Engineer: The target is a DUF695 domain-containing protein from Dyadobacter.

Target sequence: MNEPFYEFTILDEAHRFDFVSVGKENIPKRIVYFTTRDPFVVTLTLGNPLENGDLDVHSIDDNGDRNKILATVMQSIRIFLNFNPQTVVAFYGSSPSRTRLYKMVISRELNQLSDRYVIHGGNQDGVEIFSPKGEYDFFMISRKNI

Starting minibinder: MTRKERLIAEIQEEIDEAREVGDEKAERMFSTLKSKVESDDDDSDETLRTYERVFSVMVEFKEHRNR

Co-folded model of the target and the binder:
């Protein structure tokens, strides 16, 4: 990982990662790995924690640290997959711009990621091995089998 | 019913639902996956597991898009 990332608190058996975006104001952030009906698939959601326990995924609060936040997400994926090595993490942005940022971060780190992970990108036309030239609506990441 | 046959049947259910409600993008996405699963001679547990996970993610993404 060549980007700096935030330190986080690991909770819920590595299904929740809490951190603080630091800038003009300190903004609490949370990464949650939600279970699905498939026991080997989880979805990753990044957002701001609300008082009722829900996540706000649409806020455009910005300390100018989007790359650092996304690097933090990528670091949490590494830890989650170490604890859950047979699981696939699916993720997509809350907006097309957030999804494009995920693509950009993955593309930048692809050589390092490809040593240990299999990354797929998908859209309405199907799923393929991730390519920086692809157009994707969602992503899947899992550990390579030995 | 084999694992592969069960997966194909589940994908077909999503195709039929998408067609019924007029979701052409979902219909195309699941039809493409079904064809790939049917044409792949590799029936190993590893390959079928990969297809099952791809299918599960496609279902989650379709449901997300429809919210």
């Amino acid at each position: 990982m060549n980007e700096p990332f935030y330190e986080f608190t690991i909770l819920d058996e590595a299904h929740r990662f809490d951190f603080v975006s630091v800038g003009k104001e300190n903004i609490p952030k949370r990464i949650v790995y939600f279970t699905t009906r498939d026991p080997f698939v989880v979805t990753l959601t990044l957002g701001n924690p609300l008082e009722n326990g829900d996540l706000d995924v649409h806020s455009i609060d910005d300390n100018g640290d989007r790359n650092k936040i996304l690097a933090t997400v990528m670091q949490s994926i590494r830890i989650f997959l170490n604890f859950n090595p047979q699981t696939v993490v699916a993720f997509y942005g809350s907006s097309p711009s957030r999804t494009r940022l995920y693509k950009m971060v993955i593309s930048r780190e692809l050589n390092q990621l490809s040593d240990r992970y299999v990354i797929h990108g998908g859209n309405q036309d199907g799923v393929e091995i991730f390519s920086p030239k692809g157009e994707y609506d969602f992503f899947m990441i899992s550990r390579k089998n030995i | 019913m084999t694992r592969k046959e069960r997966l194909i049947a589940e994908i077909q259910e999503e195709i039929d639902e998408a067609r019924e409600v007029g979701d052409e993008k979902a219909e195309r996405m699941f039809s493409t996956l079904k064809s790939k699963v049917e044409s792949d001679d590799d029936d190993s547990d590893e390959t079928l597991r990969t297809y099952e996970r791809v299918f599960s993610v496609m279902v989650e993404f379709k449901e997300h898009r429809n919210r």

All structures and outcomes here are computed predictions, with no experimental check.

What do Arg53Asn and Val54Leu do in the binder's third helix?

Analyst: Predicted affinity decreases sharply. Arg53 lies against target Phe40 and Val88 and hydrogen-bonds to the Gln86 backbone, whereas the shorter Asn keeps only Val88. Leu54 retains target Val127 and Met140 and adds His120. The lost reach at 53 may matter, though the changes cannot be separated.

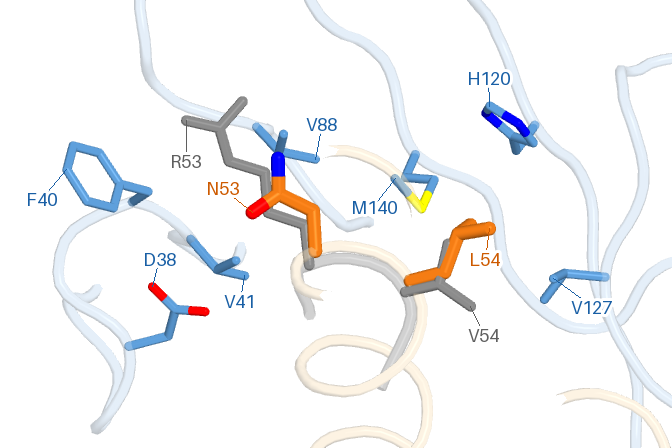
Arg53Asn and Val54Leu near target Phe40, Val88, Val127 and Met140, with old side chains gray, new ones orange and target residues blue. These views use one predicted model apiece and draw its polar contacts as dashes; the text follows the consensus of the predictions, so the two can differ.

Engineer: What about Glu60Asp with Phe61Pro, further along that helix?

Analyst: The pair is predicted to be strongly deleterious. In the incumbent, the best design so far, Glu60 touches target Thr36 and Thr43, and Phe61 rests on Tyr92, Asp137 and Phe138. The variant has no reliable placement. Proline removes the aromatic ring and probably distorts the helix.

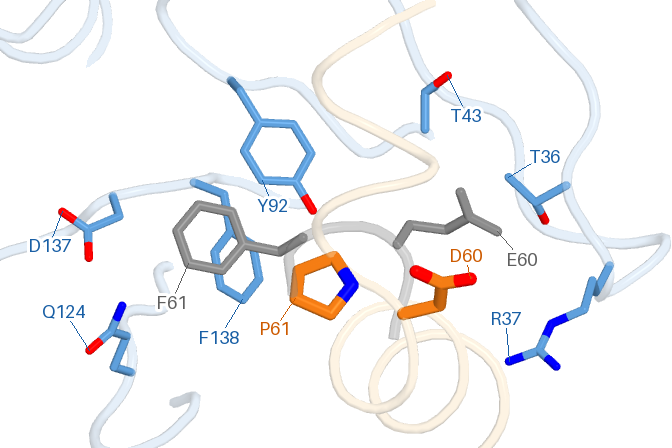
Glu60Asp and Phe61Pro with target Thr36, Thr43, Tyr92 and Phe138.

Engineer: And Met58Tyr with Glu60Ile?

Analyst: Predicted affinity is lower. Tyr58 keeps methionine's contacts with target Gly126 and Val127, adding Phe138 and a hydrogen bond to the Val127 backbone. Binder His64 also gains a hydrogen bond to target Tyr92. Ile60, however, loses target Thr43, which may offset those gains.

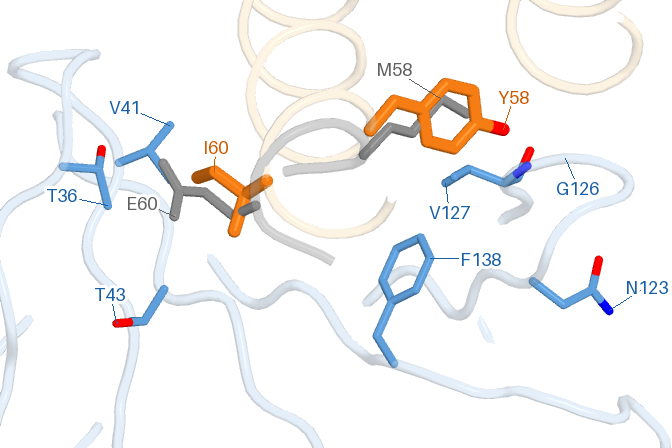
Met58Tyr and Glu60Ile with target Thr36, Thr43, Val127 and Phe138.

Engineer: How does Arg53Met with Ser56Asp fare?

Analyst: It is expected to be a weaker binder. Met53 covers target Phe40, Val41 and Val88 but lacks arginine's hydrogen bond. Asp56 replaces serine's hydrogen bond to target Asp38 with a nearby like charge, plausibly repulsive in this arrangement. Binder Arg49 gains a salt bridge to Asp38, while binder Val54 loses target Met140.

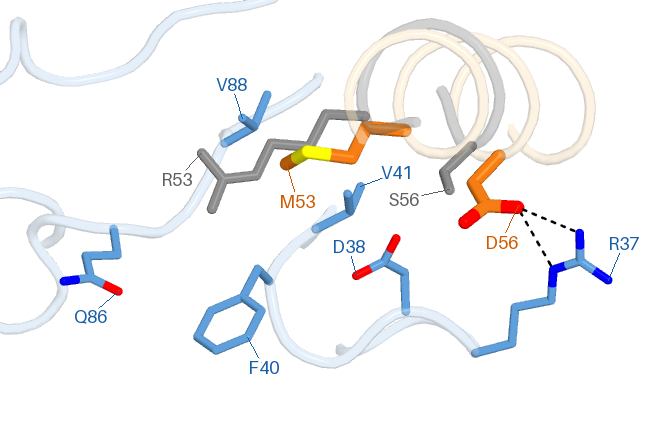
Arg53Met and Ser56Asp with target Asp38, Phe40, Val41 and Val88.

Engineer: What happens with Glu52Tyr and Met58Asn?

Analyst: The predicted effect is strongly negative, and the binder's position becomes uncertain. Glu52 only grazes target Asp38, whereas Met58 sits against Gly126 and Val127. A short, polar asparagine may cover that patch poorly, although Tyr52 could also contribute.

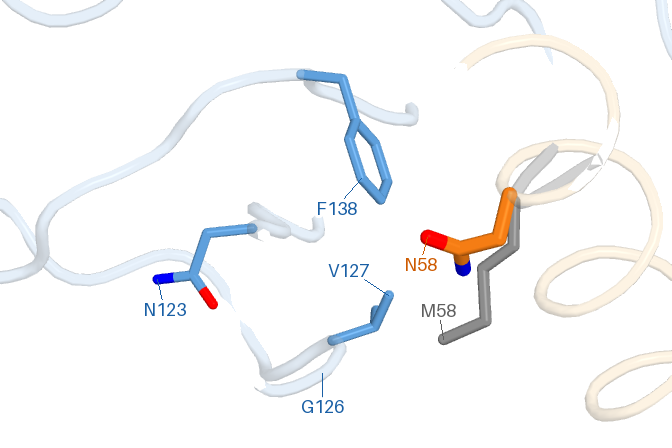
Met58Asn near target Gly126 and Val127, with the variant superimposed on the earlier design's pose.

Engineer: And Glu52Asn with Phe61Lys?

Analyst: Predicted affinity is much lower, with no dependable binding geometry. Position 52 is peripheral, so the likelier cause is putting a flexible, charged chain where a ring meets target Tyr92 and Phe138.

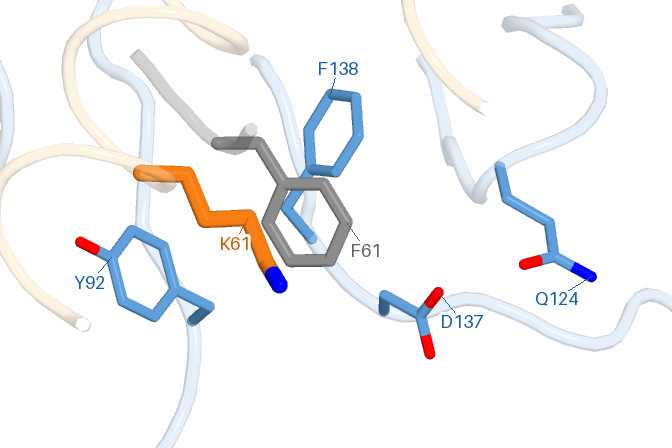
Phe61Lys with target Tyr92, Asp137 and Phe138.

Engineer: What about Glu14Met, in the first helix, with Arg53His?

Analyst: Predicted affinity decreases. Neither side chain at 14 touches the target consistently. His53 contacts target Phe40, Val41 and Val88 but gives up the hydrogen bond to Gln86, and binder Arg28 loses its salt bridge to target Asp125. Either loss could contribute.

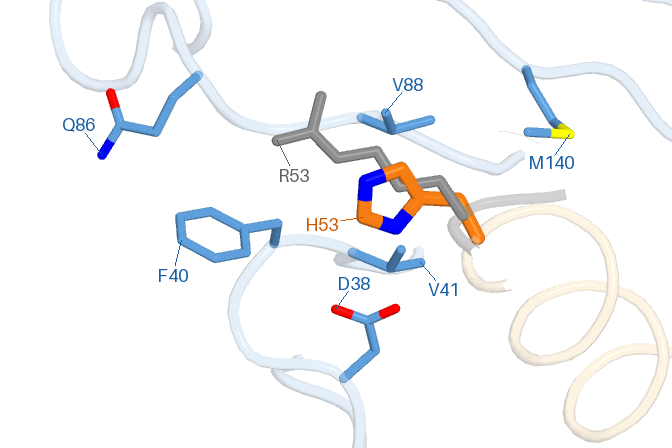
Arg53His with target Phe40, Val41, Gln86 and Val88.

Engineer: How do Met58Trp and Phe61Tyr do together?

Analyst: They are predicted to be highly deleterious, and the complex cannot be modelled with confidence. Tryptophan may be too bulky for methionine's place against target Gly126 and Val127. Tyrosine keeps the ring at 61, but its own effect is unresolved here.

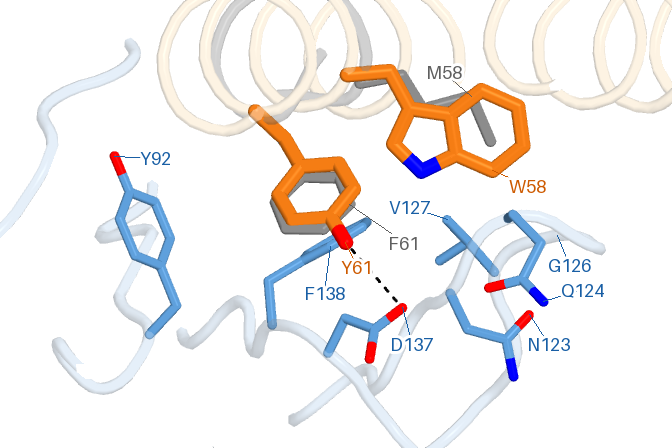
Met58Trp and Phe61Tyr with target Tyr92, Gly126, Val127 and Phe138.

Engineer: What comes of Arg53Ile with His64Phe?

Analyst: Predicted affinity increases, making this the incumbent. Ile53 gives up target Phe40 and Gln86 and settles on the strand residues Val41 and Val88, a nonpolar match. Phe64 extends histidine's contact with target Tyr92 to Gly93 and Ser94 in the same loop. Binder Arg49 gains a salt bridge to target Asp38, while binder Lys25, Val54 and Ser56 lose some packing. Either substitution could supply the benefit.

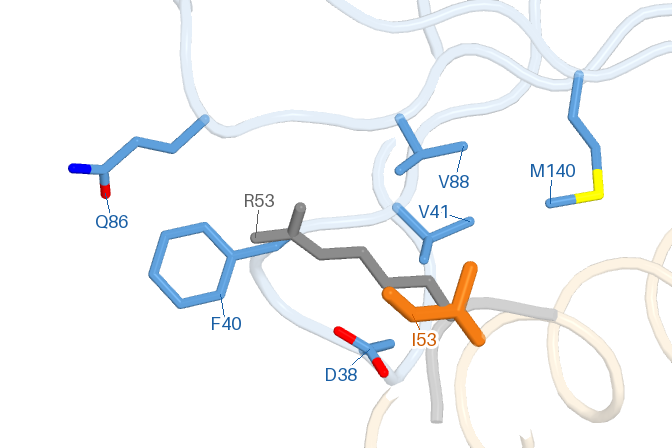
Arg53Ile with target Phe40, Val41, Gln86 and Val88.

Engineer: On that background, what do Arg28Gln, in the second helix, and Phe61Leu do?

Analyst: The variant is expected to be a weaker binder. Gln28 loses arginine's contact with target Gln124 and its salt bridge to Asp125. Leu61 keeps target Tyr92 but no longer reaches Asp137 or Phe138. New contacts elsewhere, including a salt bridge from binder Glu14 to target Arg37, apparently fail to compensate.

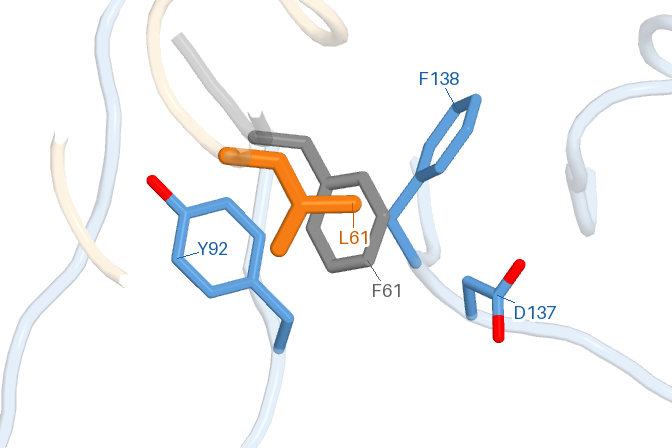
Phe61Leu with target Tyr92, Asp137 and Phe138.

Engineer: And Arg28Tyr with Val57Lys?

Analyst: Predicted affinity decreases steeply, and no trustworthy pose emerges. Val57 nestles against target Ala90, Phe138 and Met140, a nonpolar strand surface where burying lysine's charge is probably costly. Tyrosine at 28 also cannot form the salt bridge to target Asp125.

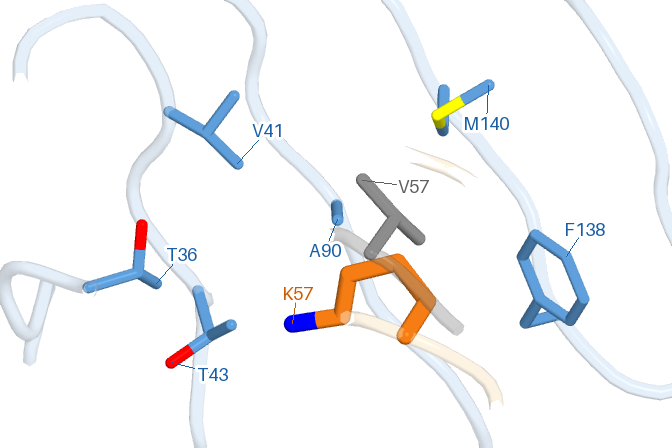
Val57Lys with target Ala90, Phe138 and Met140.

Engineer: What about Ser56Met with Phe61Leu?

Analyst: The predicted effect is large and negative. Where serine merely brushes target Asp38, Met56 spreads across Thr36, Arg37, Asp38 and Val41. Leu61 again keeps only target Tyr92. The missing ring is a shared suspect in both Leu61 variants, and methionine may also crowd the loop.

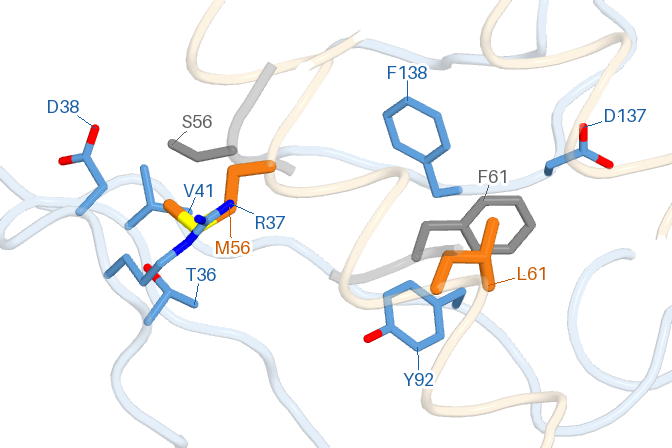
Ser56Met and Phe61Leu with target Arg37, Asp38, Tyr92 and Phe138.

Engineer: How does Phe55Met with Phe64Leu compare?

Analyst: Its predicted affinity is far lower. Position 55 loses only a glancing contact with target Arg37. Leu64 holds target Tyr92 but loses Gly93 and Ser94, and the salt bridge from binder Arg49 to target Asp38 disappears. A flat ring seems to cover the Tyr92 loop better, though Met55 could share responsibility.

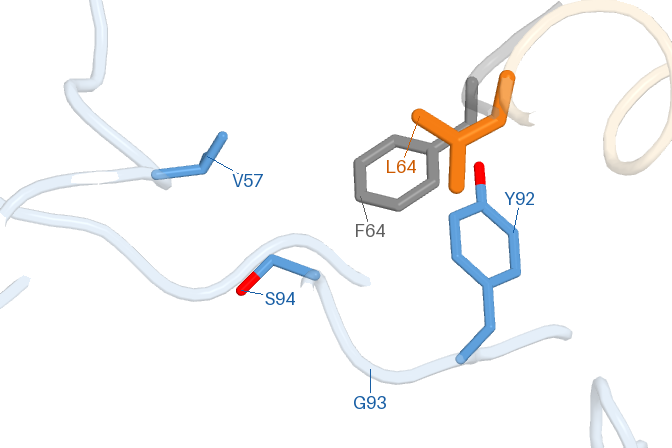
Phe64Leu with target Tyr92, Gly93 and Ser94.

Engineer: And Lys25Arg with Ser56Gly?

Analyst: They are predicted to be deleterious. Arg25, in the second helix, skims target Gln124 just as lysine does, and Gly56 loses a faint contact with target Asp38. These contacts explain little, but glycine may destabilize the helix.

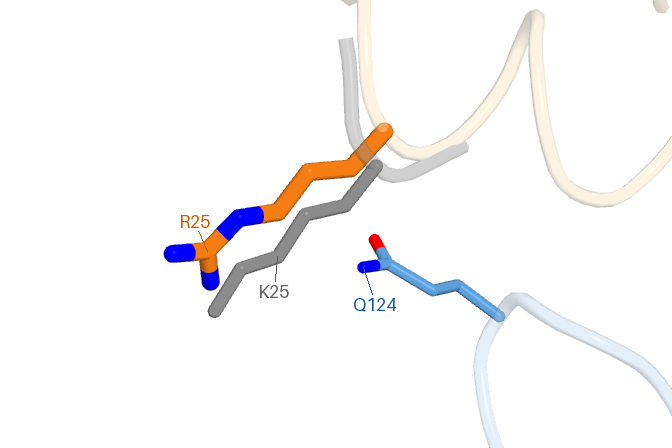
Lys25Arg with target Gln124.

Engineer: What do Phe55Leu and Phe61Tyr give?

Analyst: The pair is predicted to be neutral, so the incumbent stays. Leu55 drops the marginal contact with target Arg37, while Tyr61 preserves those with Tyr92, Asp137 and Phe138. The added hydroxyl appears tolerated, which points toward Trp58 as the problem in the earlier pairing.

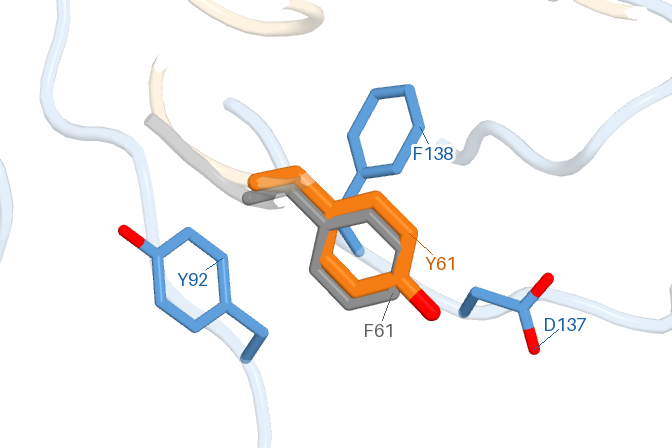
Phe61Tyr with target Tyr92, Asp137 and Phe138.

Engineer: What about Arg49Lys with Val57Leu?

Analyst: This is expected to be a much weaker binder, with no well-defined placement. Both substitutions conserve chemistry but change shape. Leucine may overfill valine's space against target Ala90, Phe138 and Met140, and lysine may not reproduce arginine's salt bridge to target Asp38.

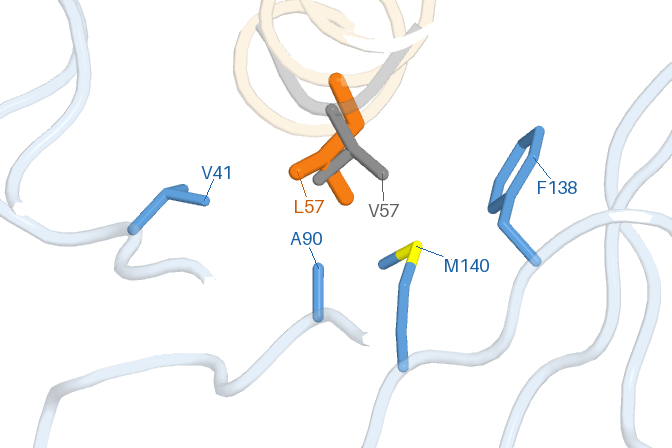
Val57Leu with target Ala90, Phe138 and Met140.

Engineer: And Phe55Thr with Phe61Pro?

Analyst: Predicted affinity decreases greatly, and the pose is unreliable. Phe55 contributes little direct contact. As before, proline removes the ring facing target Tyr92 and Phe138 and cannot donate the helix's backbone hydrogen bond, making it the likelier cause.

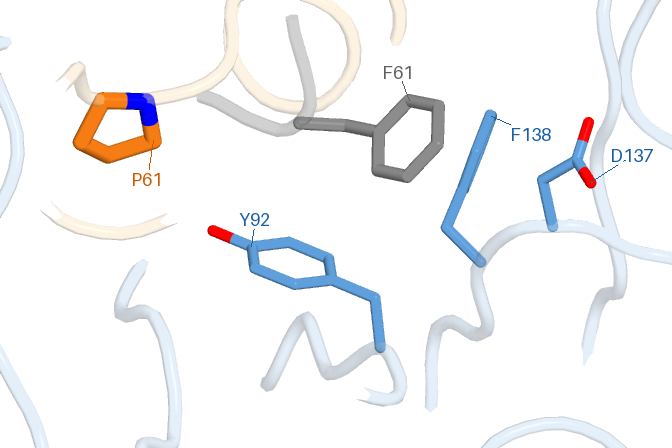
Phe61Pro near target Tyr92, Asp137 and Phe138, with the variant superimposed on the earlier design's pose.

Engineer: How does Lys25Tyr with Phe61Tyr fare?

Analyst: It is predicted to be strongly beneficial and becomes the incumbent. Where lysine hardly reaches target Gln124, Tyr25 lies against Asn123, Gln124 and Asp137, hydrogen-bonding to the Gln124 backbone and to Asp137. Tyr61 keeps phenylalanine's partners, and binder Met29 gains target Phe138. Since the pair containing Phe55Leu and Phe61Tyr is neutral, Tyr25 plausibly drives the gain, but it is never tested alone.

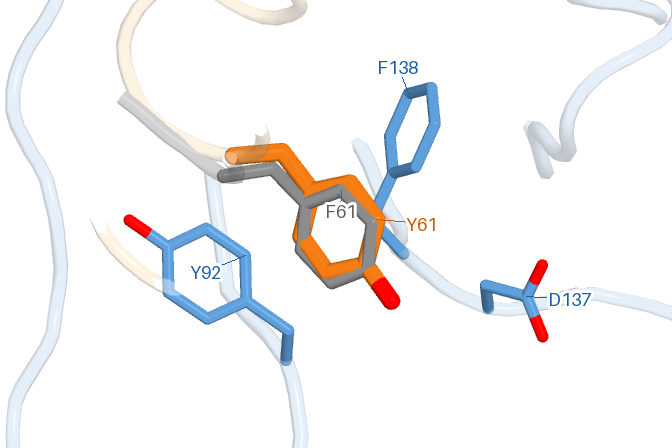
Phe61Tyr with target Tyr92, Asp137 and Phe138.

Engineer: What do Ser56Asp and Glu63Gln do from there?

Analyst: Predicted affinity is essentially unchanged, and the incumbent stays. Asp56 trades serine's hydrogen bond to target Asp38 for one to Thr36 and a salt bridge to Arg37. Position 63 makes no lasting target contact either way. Unlike in the earlier Asp56 variant, the carboxylate finds a positive partner, so its effect probably depends on context.

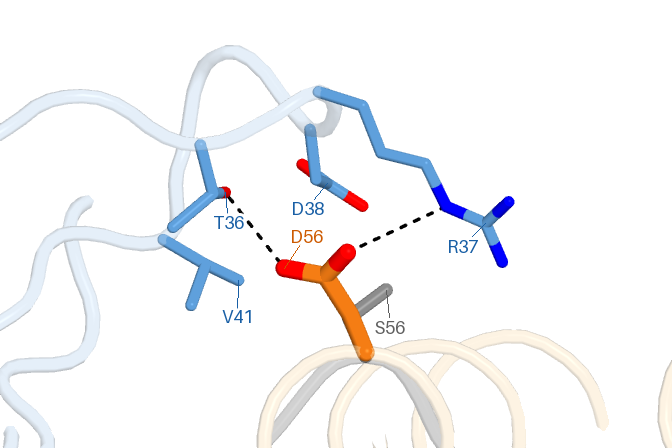
Ser56Asp with target Thr36, Arg37 and Asp38.

Engineer: Which design is best overall?

Analyst: The one carrying Lys25Tyr, Arg53Ile, Phe61Tyr and His64Phe. Its predicted affinity is far higher than the starting design's, and its interface is confidently modelled.

Final sequence: MTRKERLIAEIQEEIDEAREVGDEYAERMFSTLKSKVESDDDDSDETLRTYEIVFSVMVEYKEFRNR

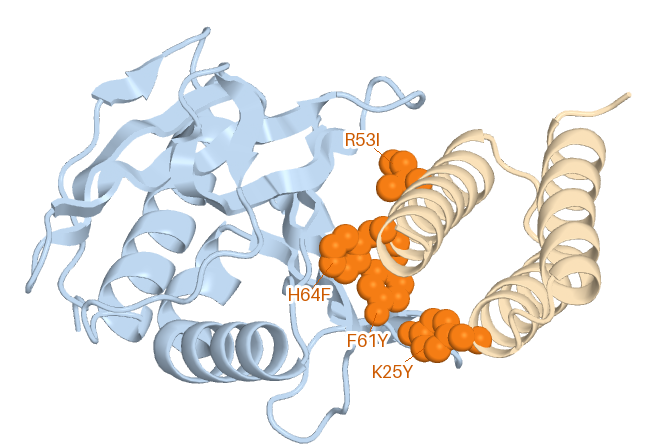
The final complex, with the target pale blue, the binder pale orange and side chains that differ from the start as orange spheres.

Engineer: What does this target want from a binder?

Analyst: The predictions favor a third helix with compact nonpolar side chains facing the target's strands: Ile53 on target Val41 and Val88, Val54 on Val127, and Val57 on Ala90, Phe138 and Met140. They favor aromatic rings beside target Tyr92, with Phe or Tyr at binder position 61 and Phe at 64. At the edges, the best design keeps Ser56 by target Asp38, Met58 by Gly126, and Glu60 by Thr36 and Thr43.

On the second helix, they favor Tyr25, whose ring and hydroxyl can both pack and hydrogen-bond around target Gln124 and Asp137. Met29 sits alongside it, and Arg28 supplies a positive charge for target Asp125.

Because every variant pairs substitutions, individual preferences remain inferences. With that caveat, the predictions argue against proline or glycine in the third helix, losing the ring at 61 or 64, a larger or charged side chain at 57, and replacing Met58 with asparagine or a bulky aromatic.